Nanobody Against a Bacterial Hsp70 Family Protein: Reasoning Through the Interface

The target is an Hsp70 family protein from Bacteria, and the binder is a nanobody; residues are numbered sequentially along each chain shown.

Target sequence: MGKVIGIDFGTTFSVIAHVNEHGQPEIIPNLESERITPSVIMFEDNLVTVGKIAKQSARAVPEQIVEFVKREMGKSKVEFFRAFNQKDYSPEELSALVLRKLKQDAETYLNEEVTDAVITVPAYFHDAEREATRNAGKIAGLNVLQVMNEPTAAALAYGYRPVG

Starting nanobody sequence: QVKLEESGGGLVQAGGSLRLSCAASERILGIEALAWFRQAPGAEREFVAVIFWDGGDTYYADSVKGRFTISRDNAKVTVYLQMNNLKREDTAVYFCAVEAFDYSSSYPGTITYWGQGTQVTVSS

Predicted structure:
């Protein structure tokens, strides 16, 4: 089953999809059995949580929360970083935390290792932001086959047939 | 059905100014960004400017930076493009776009609404 997953890495929410065994596009639910995942990161002393729990905690512990990371893509660590647990995180590294959760959720649903993805970006992203997105995928353990304009990744989920 | 309508285009002399507007026909939920693109005859559609819904941060193509200003009306879904010191190279059809997250579909995800375009022509 040589599958390519599609990732809509959104500013507020992210979505994962694949082409199922019947050749049909299918949304992959996350571990919480939901079809969307908040693009929110919560840092604790030695734990990083991504998604619904992080979003629900944002009001109580806002200093431990990172949101809207997609807006910072393309900036260097000198231009933007967040410091947690004795590490400075670049926009690429922060985005990779979200992408890694999506990868893991897809692996759980599919019961197989997921190594390949197509990731969508806004039409207004330029070369720097697109390269940053590709790098974030690599950091997350994904071979990013293509970075595509929104909503083209939805078309991947609905009818695209990958080469391999 | 959501429709975006651009206005404010027209013919202007080089060095002049125009202000484009774009309004949605109905409420759009989940807006993340509003943007302007343009397409010159025989060219691909190119990015001009973007303004993010929350916080209002902006970003511009290098070719228009310092001359164009994107803004929005906080009370309505309306985006503007103030174009100053216009050059012949700015001649194009200008399109507005709204990026939003669609919660309500069977297949949730990011969607982009596009306007029909408004012609801007800069004469020498």
């Amino acid at each position: 089953m040589g599958k390519v997953i599609g990732i809509d890495f959104g500013t507020t929410f992210s979505v994962i999809a694949h082409v199922n065994e019947h050749g049909q596009p299918e949304i992959i639910p996350n571990l919480e059995s939901e079809r969307i995942t908040p693009s929110v990161i919560m840092f604790e002393d030695n734990l990083v949580t991504v998604g619904k729990i992080a979003k629900q905690s944002a009001r109580a512990v806002p200093e431990q929360i990172v949101e809207f990371v997609k807006r910072e893509m393309g900036k260097s660590k000198v231009e933007f970083f967040r410091a947690f647990n004795q590490k400075d995180y670049s926009p690429e590294e922060l985005s990779a935390l979200v992408l890694r959760k999506l990868k893991q959720d897809a692996e759980t649903y599919l019961n197989e290792e997921v190594t390949d993805a197509v990731i969508t970006v806004p039409a207004y992203f330029h070369d720097a932001e697109r390269e940053a997105t590709r790098n974030a995928g690599k950091i997350a353990g994904l071979n990013v086959l293509q970075v595509m304009n929104e909503p083209t990744a939805a078309a991947l989920a609905y009818g695209y047939r990958p080469v391999g | 059905q959501v429709k975006l309508e651009e206005s404010g285009g027209g013919l202007v002399q080089a060095g002049g100014s125009l202000r484009l507007s774009c309004a949605a026909s109905e409420r759009i939920l989940g807006i993340e960004a509003l943007a302007w693109f343009r397409q010159a005859p025989g060219a691909e559609r190119e990015f001009v400017a973007v303004i993010f819904w929350d916080g209002g941060d902006t970003y511009y193509a290098d070719s228009v930076k310092g001359r164009f200003t994107i803004s929005r009306d906080n009370a309505k879904v309306t985006v503007y493009l103030q174009m100053n010191n216009l050059k012949r190279e700015d001649t194009a059809v200008y399109f507005c776009a709204v990026e939003a997250f669609d919660y309500s579909s069977s297949y949730p995800g990011t969607i982009t609404y596009w306007g029909q375009g408004t012609q801007v022509t800069v004469s020498s």

The structures here are computed models, and the outcomes are also computed, from predicted interface quality rather than from any measurement of binding.

The first variant carries one substitution, F52L. In the parent sequence, F52 sits in CDR2 and packs against two target residues, R71 on a helix and Y124 in a loop. What happens when this aromatic ring is exchanged for a smaller, branched aliphatic side chain?

Prediction: binding is predicted to be weaker, so the parent sequence stays as it is. L52 still packs on the target's R71 but no longer reaches Y124. A likely reason is size: leucine offers less surface than phenylalanine for covering both neighbors.

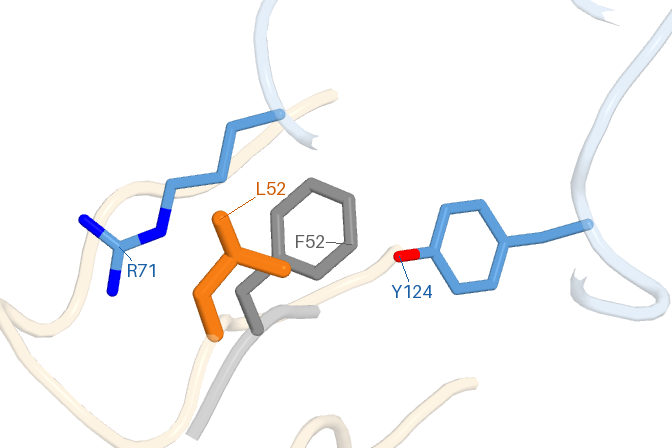
Close-up of F52L with the target's R71 and Y124; the old side chain is gray, the new one orange and the target's residues blue. Only one of the repeated predictions is pictured each time, with dashes for its possible hydrogen bonds; the discussion ignores those that don't recur across predictions.

The same position can be tested with a charge. The variant F52K replaces the ring that packs on the target's R71 and Y124 with a long, flexible side chain ending in a positive group. Does the interface accept it?

Prediction: the modelled interface deteriorates, and the parent sequence is kept. K52 packs on the target's Y124 but loses R71. Nearby, the binder's D54 forms a salt bridge with R71, and E32 shifts its hydrogen bond from the target's T12 to T11. Lysine and R71 are both positively charged, so repulsion between them probably contributes to the loss.

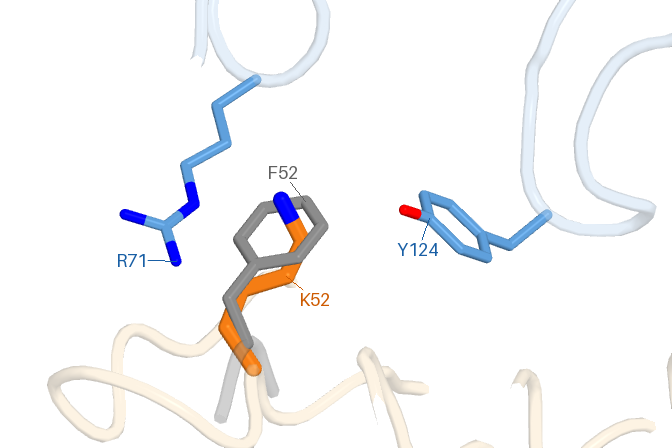
Close-up of F52K with the target's R71 and Y124.

Next comes a pair, I31L + D54T. I31, in CDR1, has no steady contact with the target. D54, in CDR2, makes a hydrogen bond to the target's R71 through its backbone. If the acid at 54 becomes a small neutral residue while 31 changes from one aliphatic side chain to another, does binding shift?

Prediction: predicted binding is essentially unchanged, and the parent sequence remains in place. L31 still has no steady contact. T54 keeps the backbone hydrogen bond to R71 and also packs on the target's F68, while the side chain of Y107 in CDR3 gains a hydrogen bond to the backbone of the target's P25. Because position 54 reaches R71 through its backbone, the bond probably depends little on which side chain is there.

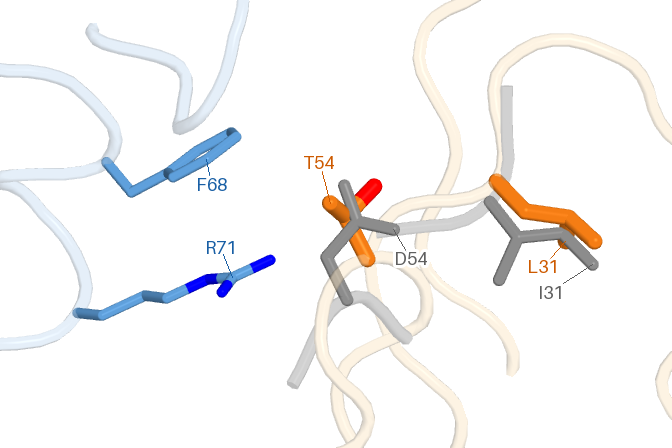
Close-up of D54T and I31L with the target's F68 and R71.

D54 can also lose its side chain entirely. In the variant D54G, the residue whose backbone bonds to the target's R71 becomes glycine. Is anything lost along with the carboxylate?

Prediction: this substitution is close to neutral, and the parent sequence is not replaced. G54 has no steady contact with the target, but the backbone of neighboring W53 now forms a hydrogen bond to R71. One backbone bond appears to stand in for the other, which may be why the prediction hardly moves.

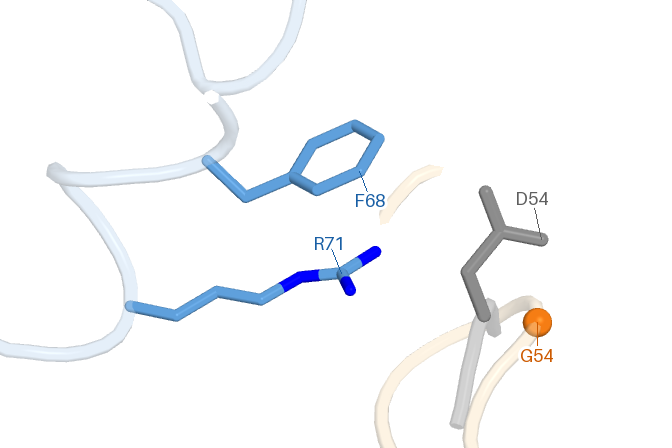
Close-up of D54G with the target's F68 and R71.

The variant Y103P + S104G moves to CDR3. Y103 packs on the target's F13, a strand residue, whereas S104 has no steady contact. Proline stiffens a loop and glycine loosens it. What does this exchange do to the interface?

Prediction: no clear change is predicted, so the parent sequence stands. P103 loses the contact with F13, and G104 makes only a marginal one with the target's R35. Elsewhere in CDR3, the backbone of S105 gains a hydrogen bond to R35, and P108 adds packing on V15. These gains may offset the lost aromatic contact, though the pair does not show what either substitution does alone.

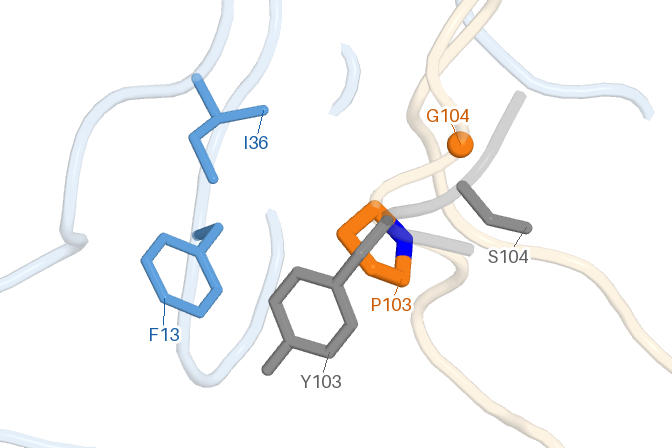
Close-up of Y103P and S104G with the target's F13 and I36.

Now consider Y107F + T110S, also in CDR3. Y107 packs on the target's I27. T110 makes two hydrogen bonds to the target's D8, one from its backbone and one from its side chain. The first substitution removes a hydroxyl group from an aromatic ring; the second trims a methyl group but keeps the hydroxyl. Which way does the interface go?

Prediction: predicted binding is stronger, and this variant becomes the new parent sequence. F107 packs on a broad patch of the target: A17, P25, E26, I27 and A153. S110 retains both hydrogen bonds to D8. Most of that patch is nonpolar, which plausibly suits a ring without a hydroxyl, but the two substitutions arrive together and the gain cannot be assigned to one of them.

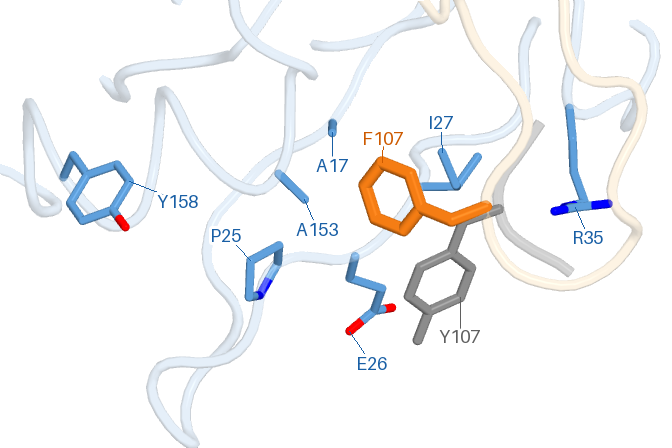
Close-up of Y107F with the target's A17, P25, E26, I27, R35, A153 and Y158.

From this parent, the variant F52M + S110D changes CDR2 and CDR3 at once. F52 packs on the target's R71 and Y124. S110 bonds to D8 through both backbone and side chain. Methionine is flexible and unbranched; aspartate places a negative charge beside an acidic target residue. What is the combined effect?

Prediction: there is a predicted gain, and the parent sequence now carries M52 and D110. M52 packs on Y124 alone. D110 keeps its backbone hydrogen bond to D8 and packs on D8 and E150, although its charge lies close to these two like-charged residues. D54 exchanges its backbone bond to R71 for a salt bridge, E32 loses its bond to T12, and Y103 loses packing on I36. These contacts do not explain the improvement, and the pair does not separate its sources.

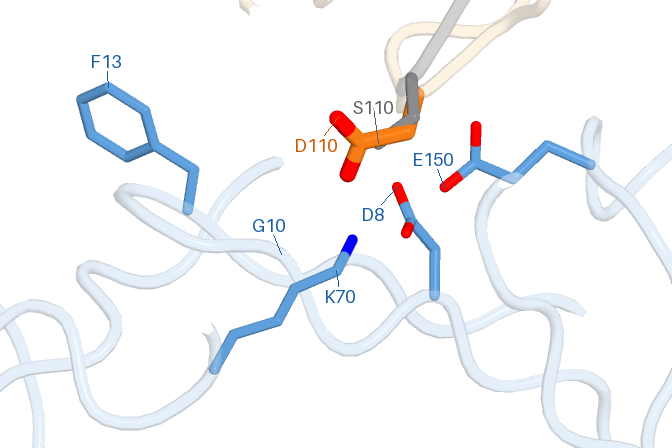
Close-up of S110D with the target's D8, G10, F13, K70 and E150.

Two CDR3 aromatics change in the variant F101Y + F107R. F101 packs on the target's F13, V15 and I36, while F107 covers A17, P25, E26, I27 and A153. One substitution adds a hydroxyl group, and the other swaps a ring for a long positive side chain. Can the nanobody hold its place?

Prediction: the pair is predicted to destabilize the complex severely, and the parent sequence is retained. The model no longer settles on a dependable placement, so contacts for Y101 and R107 cannot be read. Both substitutions bring polarity to largely nonpolar surroundings, and arginine also brings charge, which is a plausible cause, but their shares remain unknown.

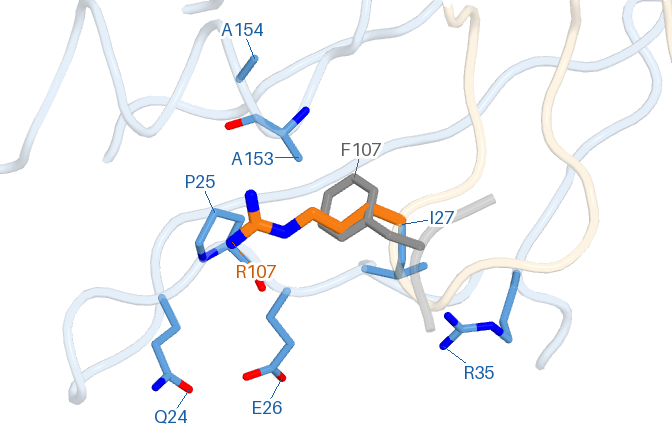
Close-up of F107R, laid onto the earlier design's pose, with the target's Q24, P25, E26, I27, R35, A153 and A154.

Y59, near the end of CDR2, has no steady contact with the target. The variant Y59D replaces it with a short acidic residue. Does a position outside the contact set have anything to offer?

Prediction: the modelled interface improves, and D59 joins the parent sequence. The new side chain forms a hydrogen bond to the target's H126, while M52 loses its packing on Y124. As the only substitution made, Y59D accounts for the predicted gain, probably by giving the polar H126 a polar partner.

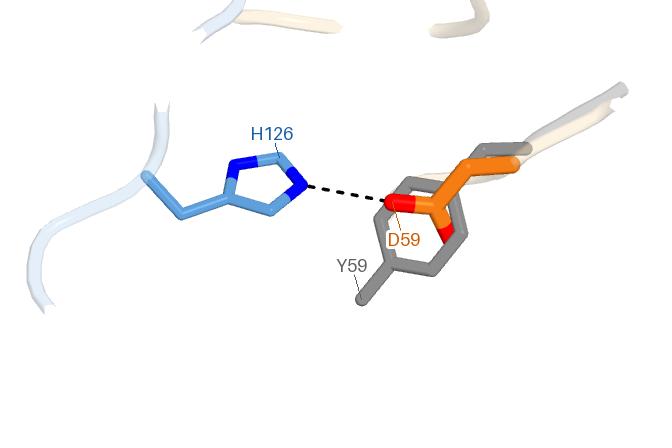
Close-up of Y59D with the target's H126.

In CDR1, E32 forms a hydrogen bond to the target's T11. The variant E32Y exchanges this acid for a large aromatic residue that can still form hydrogen bonds. Is that an even trade?

Prediction: a large predicted loss follows, and the parent sequence is unchanged. Y32 bonds to the target's E150 instead of T11. M52 regains packing on Y124, but D59 loses its hydrogen bond to H126. The lost polar contacts may contribute, yet the listed exchanges do not fully explain so large a drop.

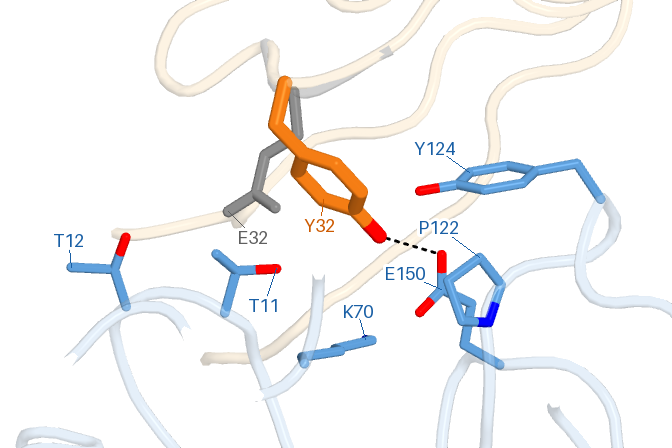
Close-up of E32Y with the target's T11, T12, K70, P122, Y124 and E150.

D110 makes a backbone hydrogen bond to the target's D8 and packs on D8 and E150, with like charges close together. The variant D110T removes the binder's charge and supplies a hydroxyl group. Does relieving that repulsion help?

Prediction: binding is predicted to be much weaker, so D110 is kept. T110 retains the backbone bond to D8, adds one from its side chain, and packs on E150. M52 regains packing on Y124 and E99 gains a hydrogen bond to Y124, although D59 loses H126. On contacts alone the variant looks reasonable, so they do not account for the result; the single substitution does show that the prediction favors aspartate over threonine in this parent.

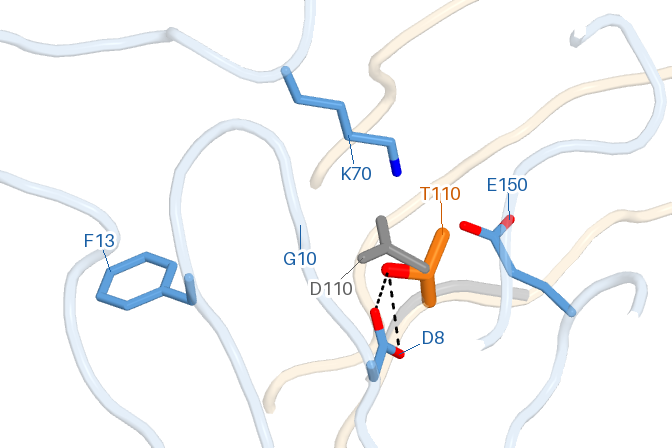
Close-up of D110T with the target's D8, G10, F13, K70 and E150.

The variant S105R + F107L returns to CDR3. The backbone of S105 forms a hydrogen bond to the target's R35, and F107 packs on A17, P25, E26, I27 and A153. How does the interface respond to a long positive side chain at 105 and a smaller aliphatic one at 107?

Prediction: the modelled interface deteriorates, and the parent sequence holds. R105 makes only a marginal contact with R35, and L107 packs on just I27 and A154. E32 loses its bond to T11, although M52 regains Y124. Like charges at 105 and R35, together with reduced cover at 107, offer a plausible reason, with the two effects unseparated.

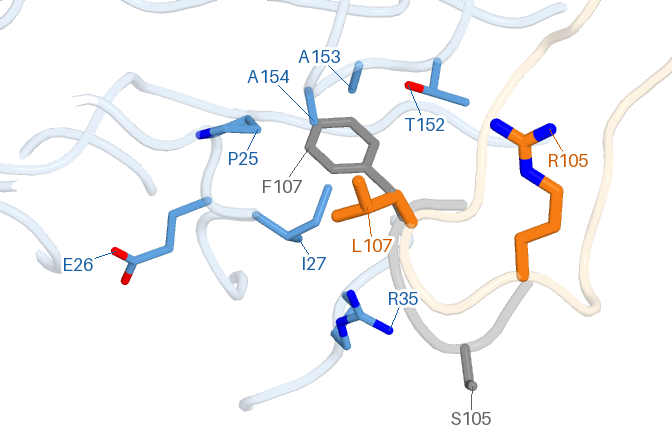
Close-up of F107L and S105R with the target's P25, E26, I27, R35, T152, A153 and A154.

Two further CDR3 contacts are replaced by isoleucine in F101I + P108I. F101 packs on the target's F13, V15 and I36; P108 packs on I27, R35 and I36. The new side chains are also nonpolar. Is that enough?

Prediction: the complex is predicted to be strongly destabilized, and the parent sequence is carried on. No reliable placement emerges, so the new contacts cannot be described. Isoleucine lacks the aromatic ring of F101 and the ring constraint of P108, so shape may matter here as well as polarity, but the pair leaves open which change does the harm.

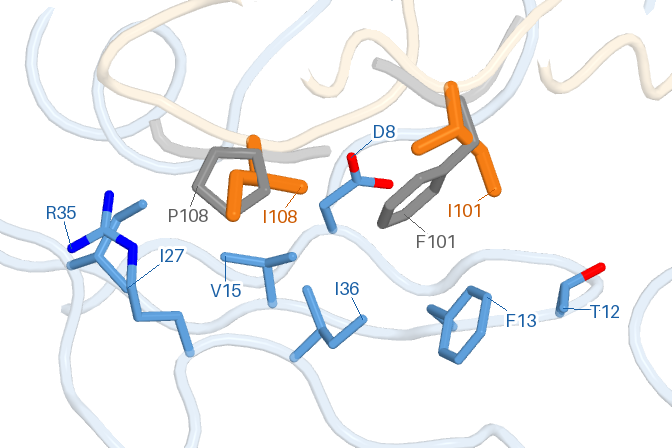
Close-up of P108I and F101I with the target's D8, T12, F13, V15, I27, R35 and I36.

E99 packs on the target's P122 and Y124, with its charge close to that of E150. The variant E99Y + F107M replaces this acid with an aromatic residue and, at the same time, gives up the ring of F107 on its five-residue patch. What is the balance?

Prediction: predicted binding is weaker, and the parent sequence remains. Y99 still packs on P122 and Y124, without the like charge, but M107 touches only P25 and I27. E32 packs on T11 and forms a salt bridge with R71, M52 packs on Y124, and W114 loses A123. The reduced cover at 107 is a plausible cause, though Y99 cannot be cleared.

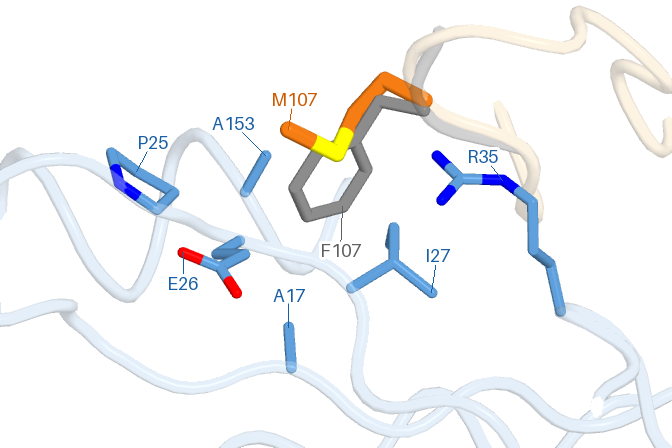
Close-up of F107M with the target's A17, P25, E26, I27, R35 and A153.

The variant A33L + Y103I enlarges one contact and reshapes another. A33, in CDR1, packs on the target's Y124; Y103, in CDR3, packs on F13. Does more nonpolar bulk at 33 compensate for losing the aromatic ring at 103?

Prediction: a steep predicted loss results, and neither substitution is adopted. L33 still packs on Y124, while I103 contacts I36 instead of F13. E99 gains a salt bridge with K70, but E32 loses T11 and D59 loses H126. Leucine may be too bulky where alanine fits, although the change at 103 could also contribute.

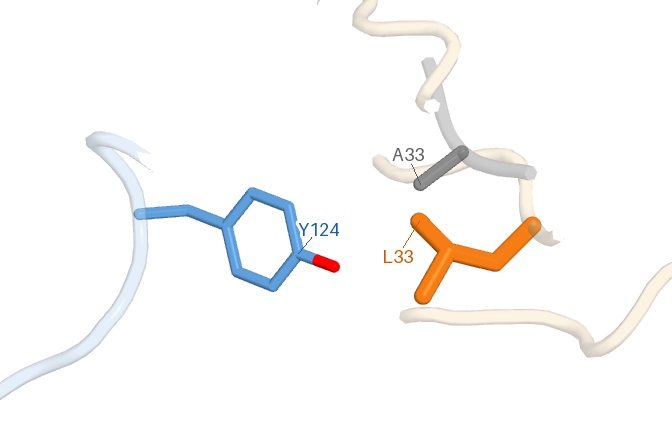
Close-up of A33L with the target's Y124.

In S105L + F107Y, the residue whose backbone bonds to the target's R35 becomes a larger nonpolar one, and F107 regains a hydroxyl group over its patch of A17, P25, E26, I27 and A153. How is the interface affected?

Prediction: the variant is predicted to bind far less strongly, and the parent sequence stays. L105 has only a marginal contact with R35, and Y107 packs on P25 alone. E99 gains a salt bridge with K70 and a hydrogen bond to Y124 but loses its packing there. The hydroxyl may suit the mainly nonpolar patch poorly, yet the substitution at 105 prevents a firm assignment.

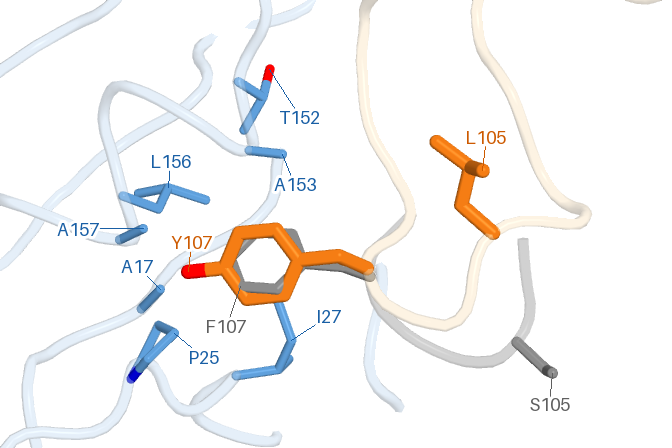
Close-up of F107Y and S105L with the target's A17, P25, I27, T152, A153, L156 and A157.

A33 is tested again in the variant A33N, this time alone. The small residue packing on the target's Y124 becomes a larger, polar one. Can the site accommodate it?

Prediction: predicted binding is much weaker, and A33 is retained. N33 still packs on Y124, but its surroundings shift: E32 bonds to T12 instead of T11, M52 gains Y124, E99 loses its packing on Y124, and D59 trades its bond to H126 for a position near the like-charged E129. Added size and polarity beside an aromatic ring are the likely problem.

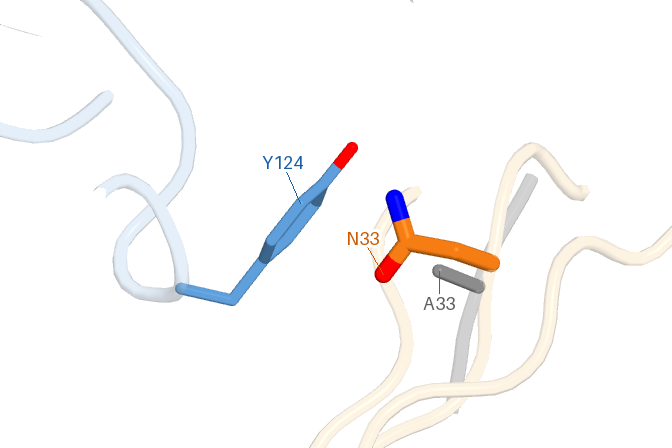
Close-up of A33N with the target's Y124.

The best design overall is therefore the parent sequence reached with Y59D. Relative to the starting nanobody it carries F52M, Y59D, Y107F and T110D, and its predicted gain over that start is large.

Final nanobody sequence: QVKLEESGGGLVQAGGSLRLSCAASERILGIEALAWFRQAPGAEREFVAVIMWDGGDTDYADSVKGRFTISRDNAKVTVYLQMNNLKREDTAVYFCAVEAFDYSSSFPGDITYWGQGTQVTVSS

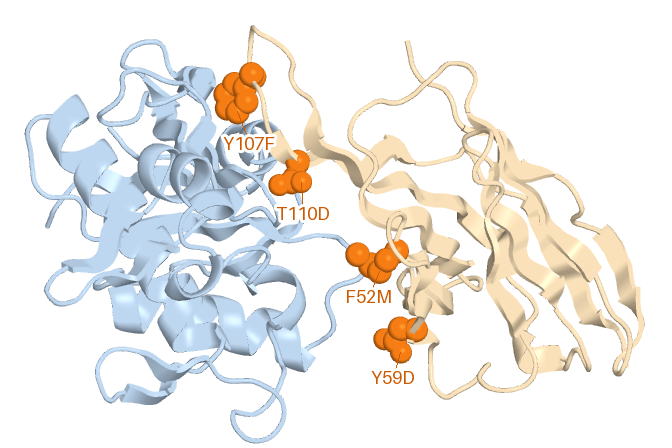
The whole final complex, with the target pale blue, the binder pale orange, and the side chains that differ from the start shown as orange spheres.

What does this target want from a binder? The predictions favor nonpolar, ring-bearing side chains in CDR3: F101 against the target's F13, V15 and I36; P108 against I27, R35 and I36; and F107 over A17, P25, E26, I27 and A153. At 107, leucine, methionine, tyrosine and arginine all appear in losing pairs, so phenylalanine is the safest choice, though no variant isolates it. The evidence at 101 and 108 is likewise shared.

Single substitutions speak more clearly. The predictions favor a small residue at 33 beside Y124, glutamate at 32, aspartate at 59 facing H126, and aspartate over threonine at 110, even though the contacts leave this last preference unexplained. At 52, leucine and lysine each weaken the original interface; methionine is accepted alongside a change at 110, so its own merit is unsettled.

Position 54 tolerates change, at least in the original parent, and 103 and 104 tolerate one paired change there. At 105, the backbone bond to R35 is worth preserving, since arginine and leucine both occur in losing pairs. Above all, the predictions advise against placing charge on the nonpolar patch under 107, positive charge near R71 or R35, and extra bulk at 33.